# Reading a nanobody interface with COX assembly mitochondrial protein

The target is a yeast COX assembly mitochondrial protein: MPAWIITPKEEQVIFERWRKKAFARCDDLIKAYVECSNSFENPMDAMKNCEAANKRSLDCVASYQKMEYLDQERDILIAEKKQKQKIYRQRLQEAKELRDQEAQK

The starting nanobody, numbered sequentially rather than by an antibody scheme: QLQLVESGGGLVQAGGSMRLSCAASGTGEWTSMGWHRQAPGKQRELVARIGSGHQLNDDSVKGRFTISRDNTKNTVYLQMNSLKVEDTAVYYCAAPSGARGAMTDHFKYYWGQGTQVTVSS

Here is the predicted structure of the unmutated complex.
Amino acid sequence: MPAWIITPKEEQVIFERWRKKAFARCDDLIKAYVECSNSFENPMDAMKNCEAANKRSLDCVASYQKMEYLDQERDILIAEKKQKQKIYRQRLQEAKELRDQEAQK
Amino acid sequence: QLQLVESGGGLVQAGGSMRLSCAASGTGEWTSMGWHRQAPGKQRELVARIGSGHQLNDDSVKGRFTISRDNTKNTVYLQMNSLKVEDTAVYYCAAPSGARGAMTDHFKYYWGQGTQVTVSS
Repeated sequence: MPAWIITPKEEQVIFERWRKKAFARCDDLIKAYVECSNSFENPMDAMKNCEAANKRSLDCVASYQKMEYLDQERDILIAEKKQKQKIYRQRLQEAKELRDQEAQK
Repeated sequence: QLQLVESGGGLVQAGGSMRLSCAASGTGEWTSMGWHRQAPGKQRELVARIGSGHQLNDDSVKGRFTISRDNTKNTVYLQMNSLKVEDTAVYYCAAPSGARGAMTDHFKYYWGQGTQVTVSS
């Protein structure tokens, strides 16, 4: 199967990588919001006083959950698949050469 | 619906050069576009893709083909140099089917009708 064809299982891998990278890129802002929220016992106070920190973290994650980053993750997976196919073909050729050498004995 | 129109194909001698164009029209937005090719009796293969901030090129064309993008014209180009007989194929422009739709639409492609490239010895 050509490397550029994405299976349903591979779609899930691409989505997971895309999501994880978005959150990882915004980790400092997410931690800042959590620290702000944890400094208040009353949830209403946390909502009022941490609104700006929450907005910054949400805006960060949203900026990395755009389709252009999903396209990047797709093409990274395609490149990985092409490399695996190349290695597999090389191993088949090496095995054939070893058999050919054995047959000459 | 989004439509992709390839142009620039034709007959060229081995060692020669050719430039393909793919223009996108209709409704929708593009995050990436690319080129695939299909030789007679073979499966369609990926040649090159370009997106916002990344490129993917097949090993068989590295150093010979260059993909580029003009976002102001919604057009992608494939500059093919040092052409070989084995580059003979129908070349298809391709893009994700859903520019703003459900995420799963990005794993399917809109295809152009293709443009024939024939490299003679």

All structures and changes in binding here are computational predictions, not laboratory measurements.

## CDR3 and CDR2 along the target's helices

What does the CDR3 mutation H106D do? It is predicted to be deleterious, so the starting design remains the incumbent, the best so far. The binder's His106 rests against target Met67 and Leu70 and makes a backbone hydrogen bond with Arg74. With aspartate, no reliable pose emerges. A short, charged side chain probably suits those hydrophobic neighbours less than a ring does.

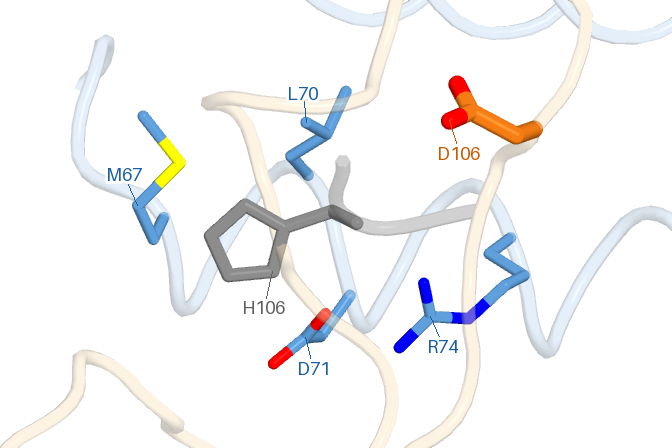
H106D laid onto the earlier pose, with the old side chain gray, the new one orange, and target Met67, Leu70, Asp71 and Arg74 blue. Only one of the repeated predictions is pictured each time, with dashes for its possible hydrogen bonds; the description keeps to bonds found in a majority of the models.

How does L56R fare in CDR2? The variant is predicted to bind far worse and is set aside. The binder's Leu56 lies against target Asp75, Ile78 and Ala79. Arginine might seem a natural partner for Asp75, but the complex becomes uncertain, suggesting that this partly nonpolar spot prefers a compact hydrophobic group.

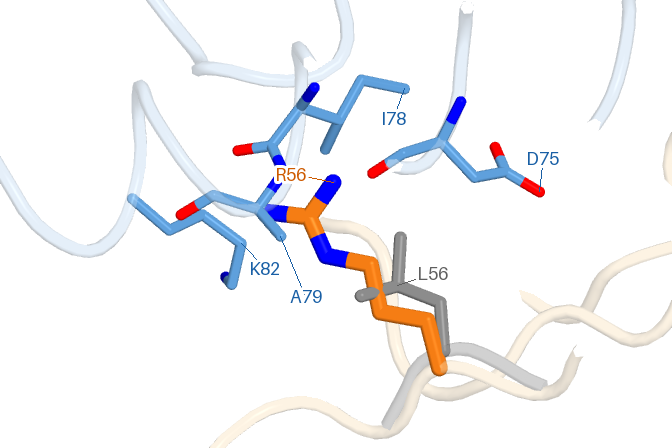
L56R overlaid on the earlier pose, beside target Asp75, Ile78, Ala79 and Lys82.

What if position 106 takes a larger ring, with H106W? This is predicted to be neutral, and histidine stays. Tryptophan keeps the contacts with target Met67, Leu70 and Arg74, adds packing against Asp71 and Arg74, and hydrogen-bonds to Asp71. Nearby contacts shift too, with binder Thr31 leaving target Glu68. There seems to be room for bulk, but extra contacts need not make a better design.

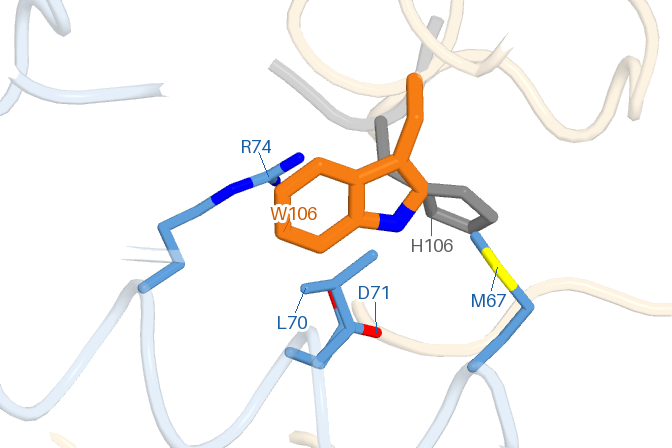
H106W among target Met67, Leu70, Asp71 and Arg74.

What follows when R49G removes a CDR2 side chain? The modelled interface deteriorates sharply, and arginine is retained. The binder's Arg49 forms a salt bridge with target Asp75 while sitting near the like charge of Arg74. The glycine variant cannot be placed reliably, so the bridge plausibly outweighs that repulsion, although glycine may also loosen the backbone.

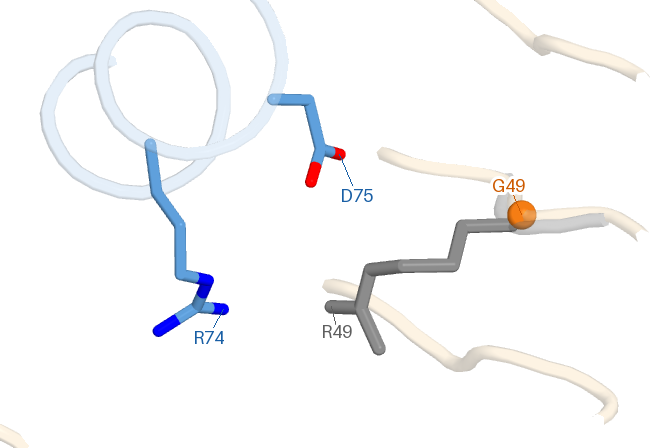
R49G superimposed on the earlier pose, near target Arg74 and Asp75.

And if S52G in CDR2 comes together with F107A in CDR3? The pair is predicted to be strongly deleterious and is dropped. The binder's Ser52 touches target Glu68 and has a backbone hydrogen bond with Gln72, while its Phe107 nestles among target Ile6, Glu11, Ile14 and Phe15. The variant has no dependable pose. Losing the ring from that largely hydrophobic patch is a likely cause, but this trial cannot separate the mutations.

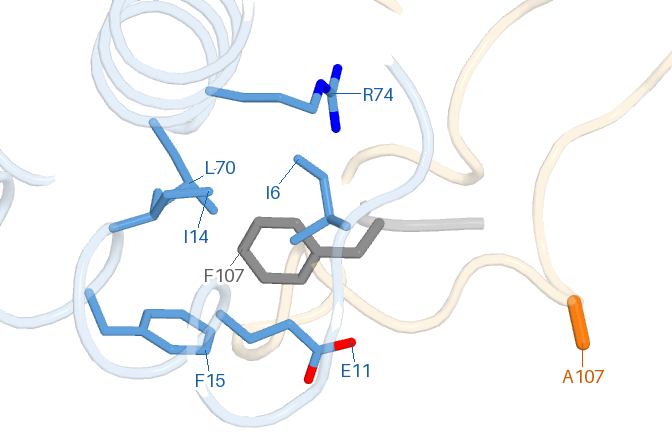
F107A laid onto the earlier pose, with target residues including Ile6, Glu11, Ile14 and Phe15.

How does F107A behave with another CDR3 mutation, P96K? Predicted binding is again far worse, and the incumbent stands. The binder's Pro96 only grazes target Asp71 and Arg74, and lysine replaces its rigid ring with a flexible, charged chain. No trustworthy pose results. Suspicion falls on the shared loss of Phe107, though either companion mutation could do harm of its own.

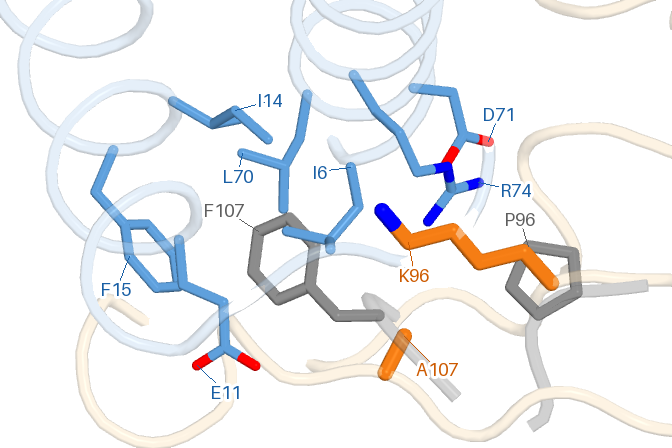
F107A and P96K on the earlier pose, with target residues including Ile14, Phe15, Asp71 and Arg74.

## Around target Glu68 and Asp71

What comes of G53Y in CDR2 combined with T104V in CDR3? The modelled interface improves, and this variant becomes the incumbent. Where the binder's Gly53 has no steady contact, Tyr53 lies against target Glu68 and Tyr69. The binder's Thr104 packs against target Phe15, whereas Val104 merely brushes Glu11 and Phe15. The backbone hydrogen bond between binder Ser52 and target Gln72 disappears. The new aromatic packing is an appealing explanation, but neither mutation is tested alone.

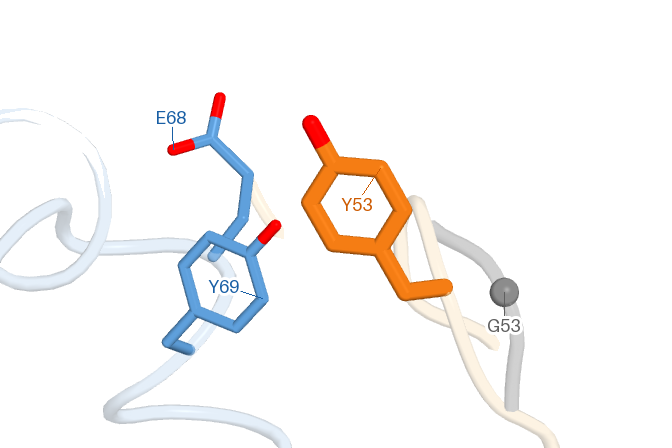
G53Y beside target Glu68 and Tyr69.

How does CDR1 respond to T31H with S32E? The combination is predicted to be highly deleterious and is not kept. In the incumbent, Thr31 and Ser32 both hydrogen-bond to target Asp71, with the threonine also touching Glu68 and the serine bonding to Arg74. The variant's placement is uncertain. Larger side chains may crowd this network, and glutamate would bring negative charge to an acidic surface.

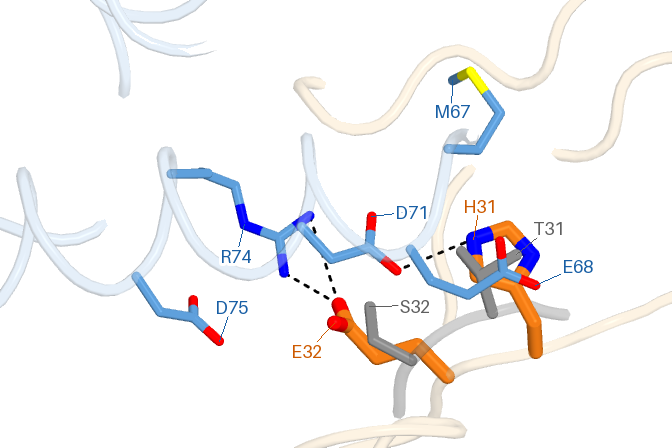
S32E and T31H with target Met67, Glu68, Asp71, Arg74 and Asp75.

What about S32H in CDR1 with Y53K in CDR2? This design is predicted to bind much worse, leaving the incumbent in place. It replaces both the serine that bonds to target Asp71 and the ring that covers Glu68 and Tyr69, and no convincing pose remains. Offering a lysine to an acidic region apparently does not make up for the changes in shape.

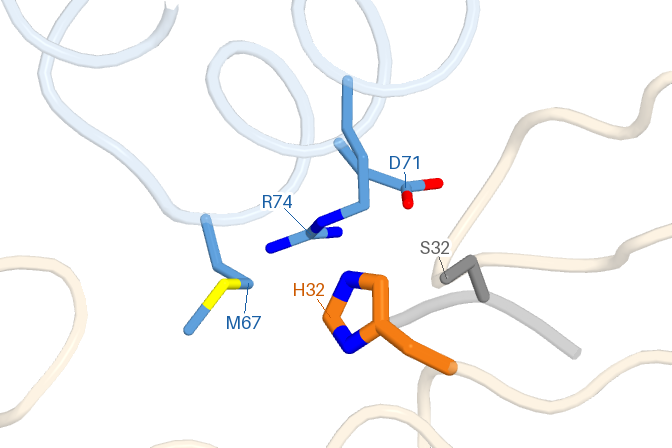
S32H near target Met67, Asp71 and Arg74.

Where does S32T lead when paired with G101F in CDR3? The modelled interface deteriorates, and neither mutation is carried forward. The binder's Thr32 still touches and hydrogen-bonds to target Asp71, but lacks serine's backbone bond to it and its bond to Arg74. Binder His106 also loses its bond to Arg74. At position 101, glycine skims target Met67, while phenylalanine finds no steady partner. Either the added methyl or the unpartnered ring could be responsible.

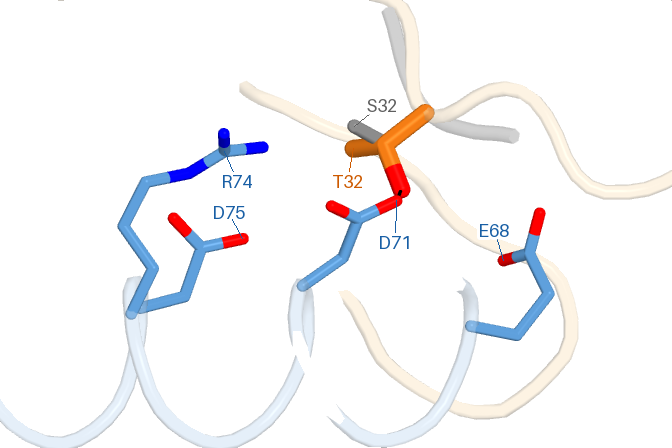
S32T with target Glu68, Asp71, Arg74 and Asp75.

## CDR3 between target Trp4 and Met67

What happens with F107L on its own? Predicted binding falls steeply, so phenylalanine stays. The binder's Phe107 reaches target Ile6, Glu11, Ile14, Phe15 and Arg74, but leucine holds no lasting contact. The binder also loses Ser52's packing against target Glu68 and His106's bond to Arg74. With the position isolated, hydrophobicity alone looks insufficient: the patch seems to need a broad, flat ring.

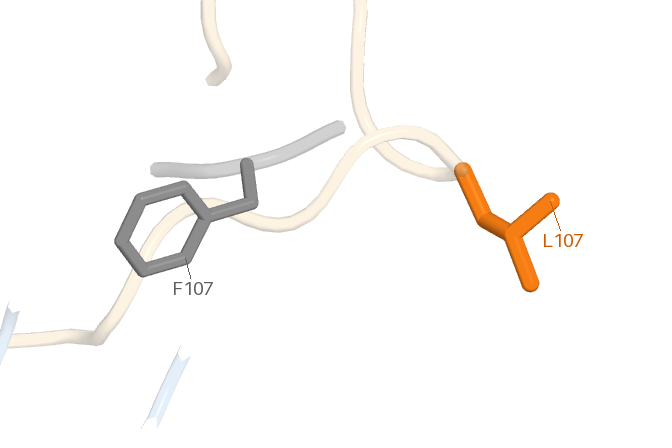
F107L, with the old binder laid onto the new pose and no target residue close enough to draw.

What does G98V do in the same loop? It is predicted to be beneficial and joins Tyr53 and Val104 in the new incumbent. The binder's Gly98 has no stable partner, whereas valine packs against target Met67. Binder His106 and Phe107 gain hydrogen bonds with target Glu11, the latter through the backbone, and binder Arg49 is no longer close to target Arg74. In exchange, the binder gives up Ser32's bond to Arg74 and His106's contact with Leu70. Valine may both cover the methionine and steady the loop.

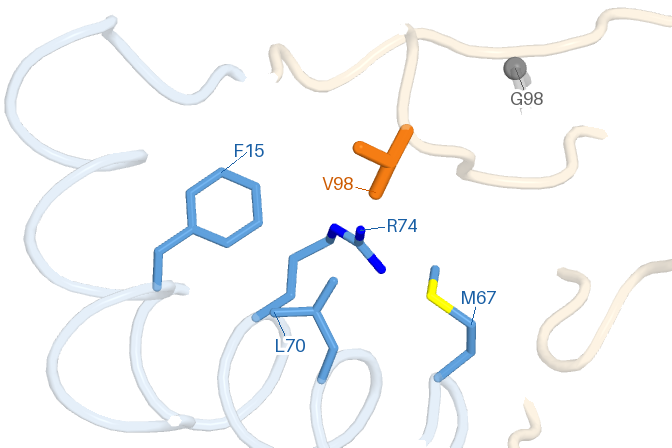
G98V, with the old binder laid onto the new pose, near target Phe15, Met67, Leu70 and Arg74.

How is an acid received at the base of CDR3, with P96E? The mutation is predicted to be severely deleterious and is discarded. The binder's Pro96 now leans on target Arg74. Glutamate could in principle form a salt bridge there, yet the variant has no reliable pose. Proline's compact shape or its restraint on the backbone may matter more than charge.

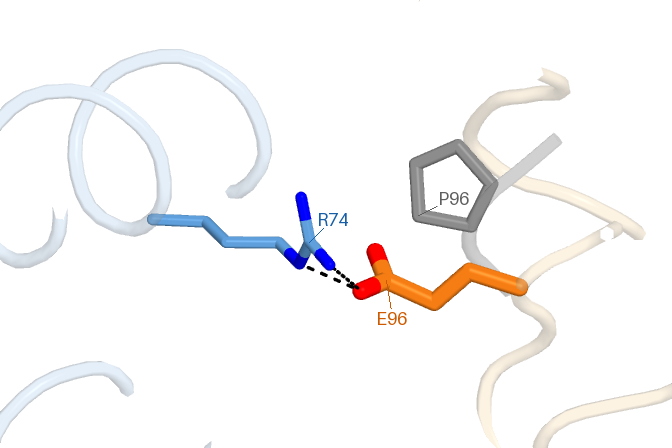
P96E beside target Arg74.

And Y109M, at the other end of the loop? The modelled interface deteriorates greatly, and tyrosine remains. The binder's Tyr109 packs against target Trp4, while methionine makes no consistent contact. Some contacts appear elsewhere, but binder Leu46 leaves target Ile78 and binder His106 loses its bond to Glu11. A flexible chain is probably a poor substitute for a ring against tryptophan.

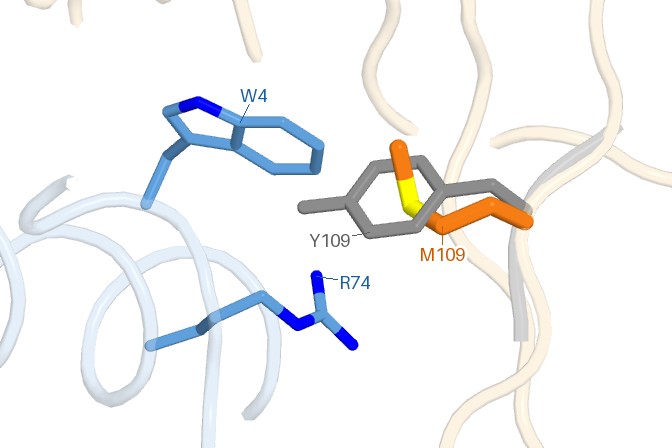
Y109M with target Trp4 and Arg74.

What difference does one more carbon make, in V98L? The variant is predicted to bind worse, so valine is kept. Both side chains touch target Met67, but with leucine the binder's His106 and Phe107 lose their bonds to target Glu11, and its Arg44 stops packing against Trp4. New contacts with target Phe15 and Arg74 apparently do not compensate. Leucine's longer reach may seat the loop differently.

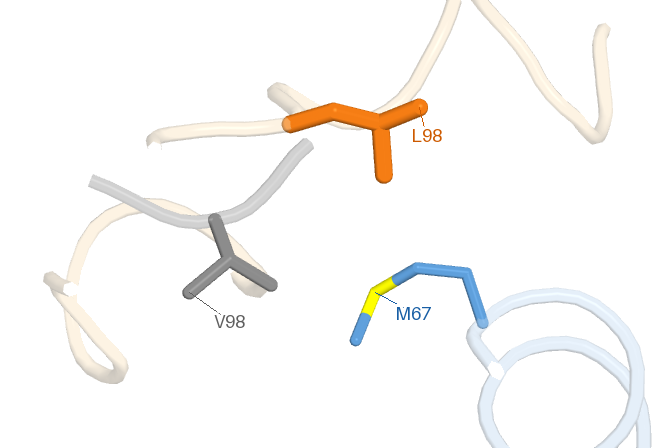
V98L at target Met67, with the old binder laid onto the new pose.

## CDR2 and the acidic helix face

How does the polar exchange H54N turn out? It is predicted to be strongly deleterious, and the incumbent holds. The binder's His54 lies across target Asp71, Gln72 and Asp75, hydrogen-bonding to the last. With asparagine, the binding arrangement is uncertain. An amide can also form hydrogen bonds, so histidine's particular reach and shape probably count.

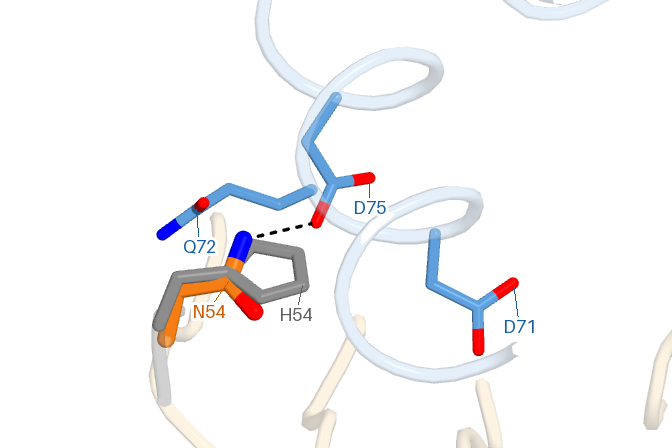
H54N with target Asp71, Gln72 and Asp75.

What is the effect of adding a methyl group through S52T? Predicted binding is about the same, and serine stays. Either binder residue rests against target Glu68, and no other contacts change. The position seems to have room for the methyl but nothing further for it to do.

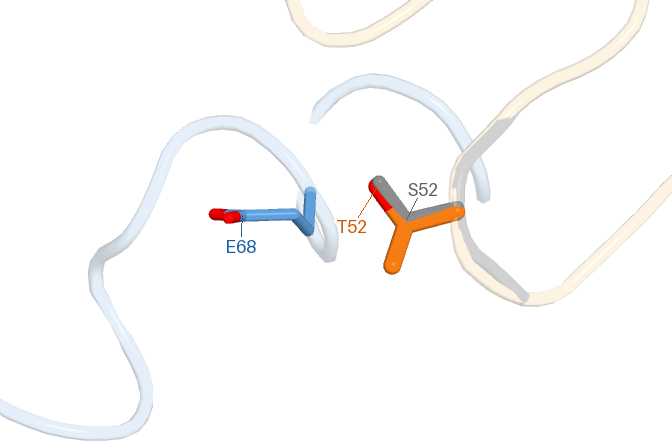
S52T next to target Glu68.

What if two neighbours change together, as Y53K and H54Y? The modelled interface deteriorates markedly, and both are rejected. The binder's Lys53 loses tyrosine's hold on target Glu68 and Tyr69. Its Tyr54 touches only Gln72, forfeiting Asp71 and Asp75. Binder Ser52 trades packing for a hydrogen bond with target Glu68, and binder Leu46 leaves Ile78. Both mutated positions lose contacts, so either may contribute.

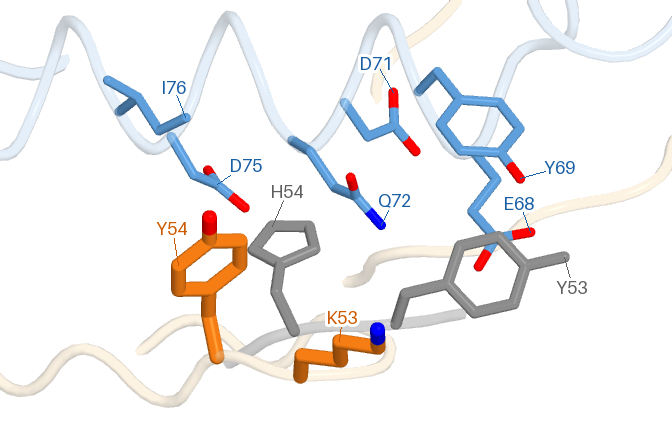
H54Y and Y53K with target Glu68, Tyr69, Asp71, Gln72, Asp75 and Ile76.

How does an uncharged polar side chain do at position 49, with R49Q? This variant is predicted to bind far worse and is not adopted. Glutamine cannot reproduce the salt bridge from binder Arg49 to target Asp75, and no credible pose is found. Since glycine fares similarly, arginine's charge and reach are the likely requirement.

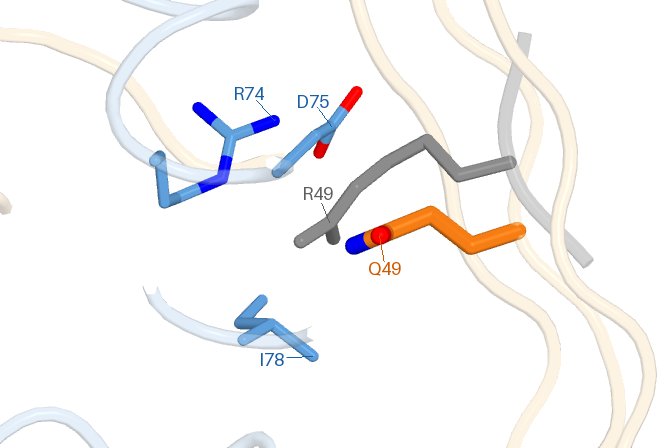
R49Q near target Arg74, Asp75 and Ile78.

## The interface as a whole

The best design of the series carries G53Y, G98V and T104V: QLQLVESGGGLVQAGGSMRLSCAASGTGEWTSMGWHRQAPGKQRELVARIGSYHQLNDDSVKGRFTISRDNTKNTVYLQMNSLKVEDTAVYYCAAPSVARGAMVDHFKYYWGQGTQVTVSS

It is predicted to bind far better than the start, with moderate confidence in the modelled interface.

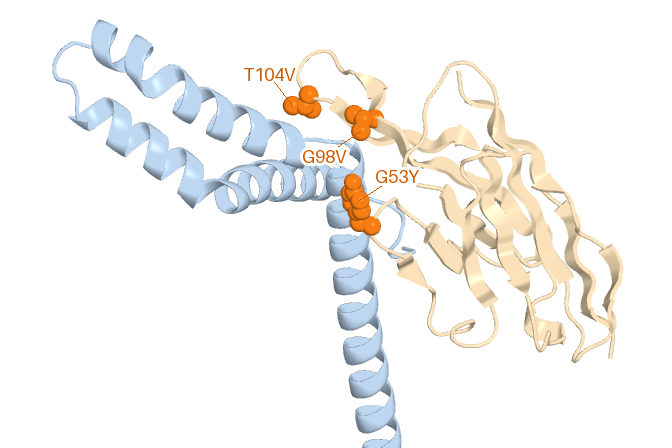
The whole final complex, with the target pale blue, the binder pale orange and side chains that differ from the start as orange spheres.

So what does this target want from a binder? Along its acidic helix, the predictions favor well-fitted polar partners: binder Arg49 and His54 at target Asp75, and small residues such as Thr31 and Ser32 at Asp71, although those two are only ever changed in double mutants. Leucine suits binder position 56, and position 52 accepts serine or threonine. Tyr53 against target Glu68 and Tyr69 is favored in company with Val104.

In CDR3, the predictions favor aromatic rings: Phe107 in the target's Ile6, Ile14 and Phe15 patch, Tyr109 alongside the framework's His36 and Trp111 at target Trp4, and histidine or tryptophan at 106. They also prefer valine at 98 against target Met67 and proline at 96 against Arg74.

They argue against replacing those rings with nonaromatic chains, removing the charge at 49, or adding a charge at 56, 96 or 106 simply because an opposite one lies nearby.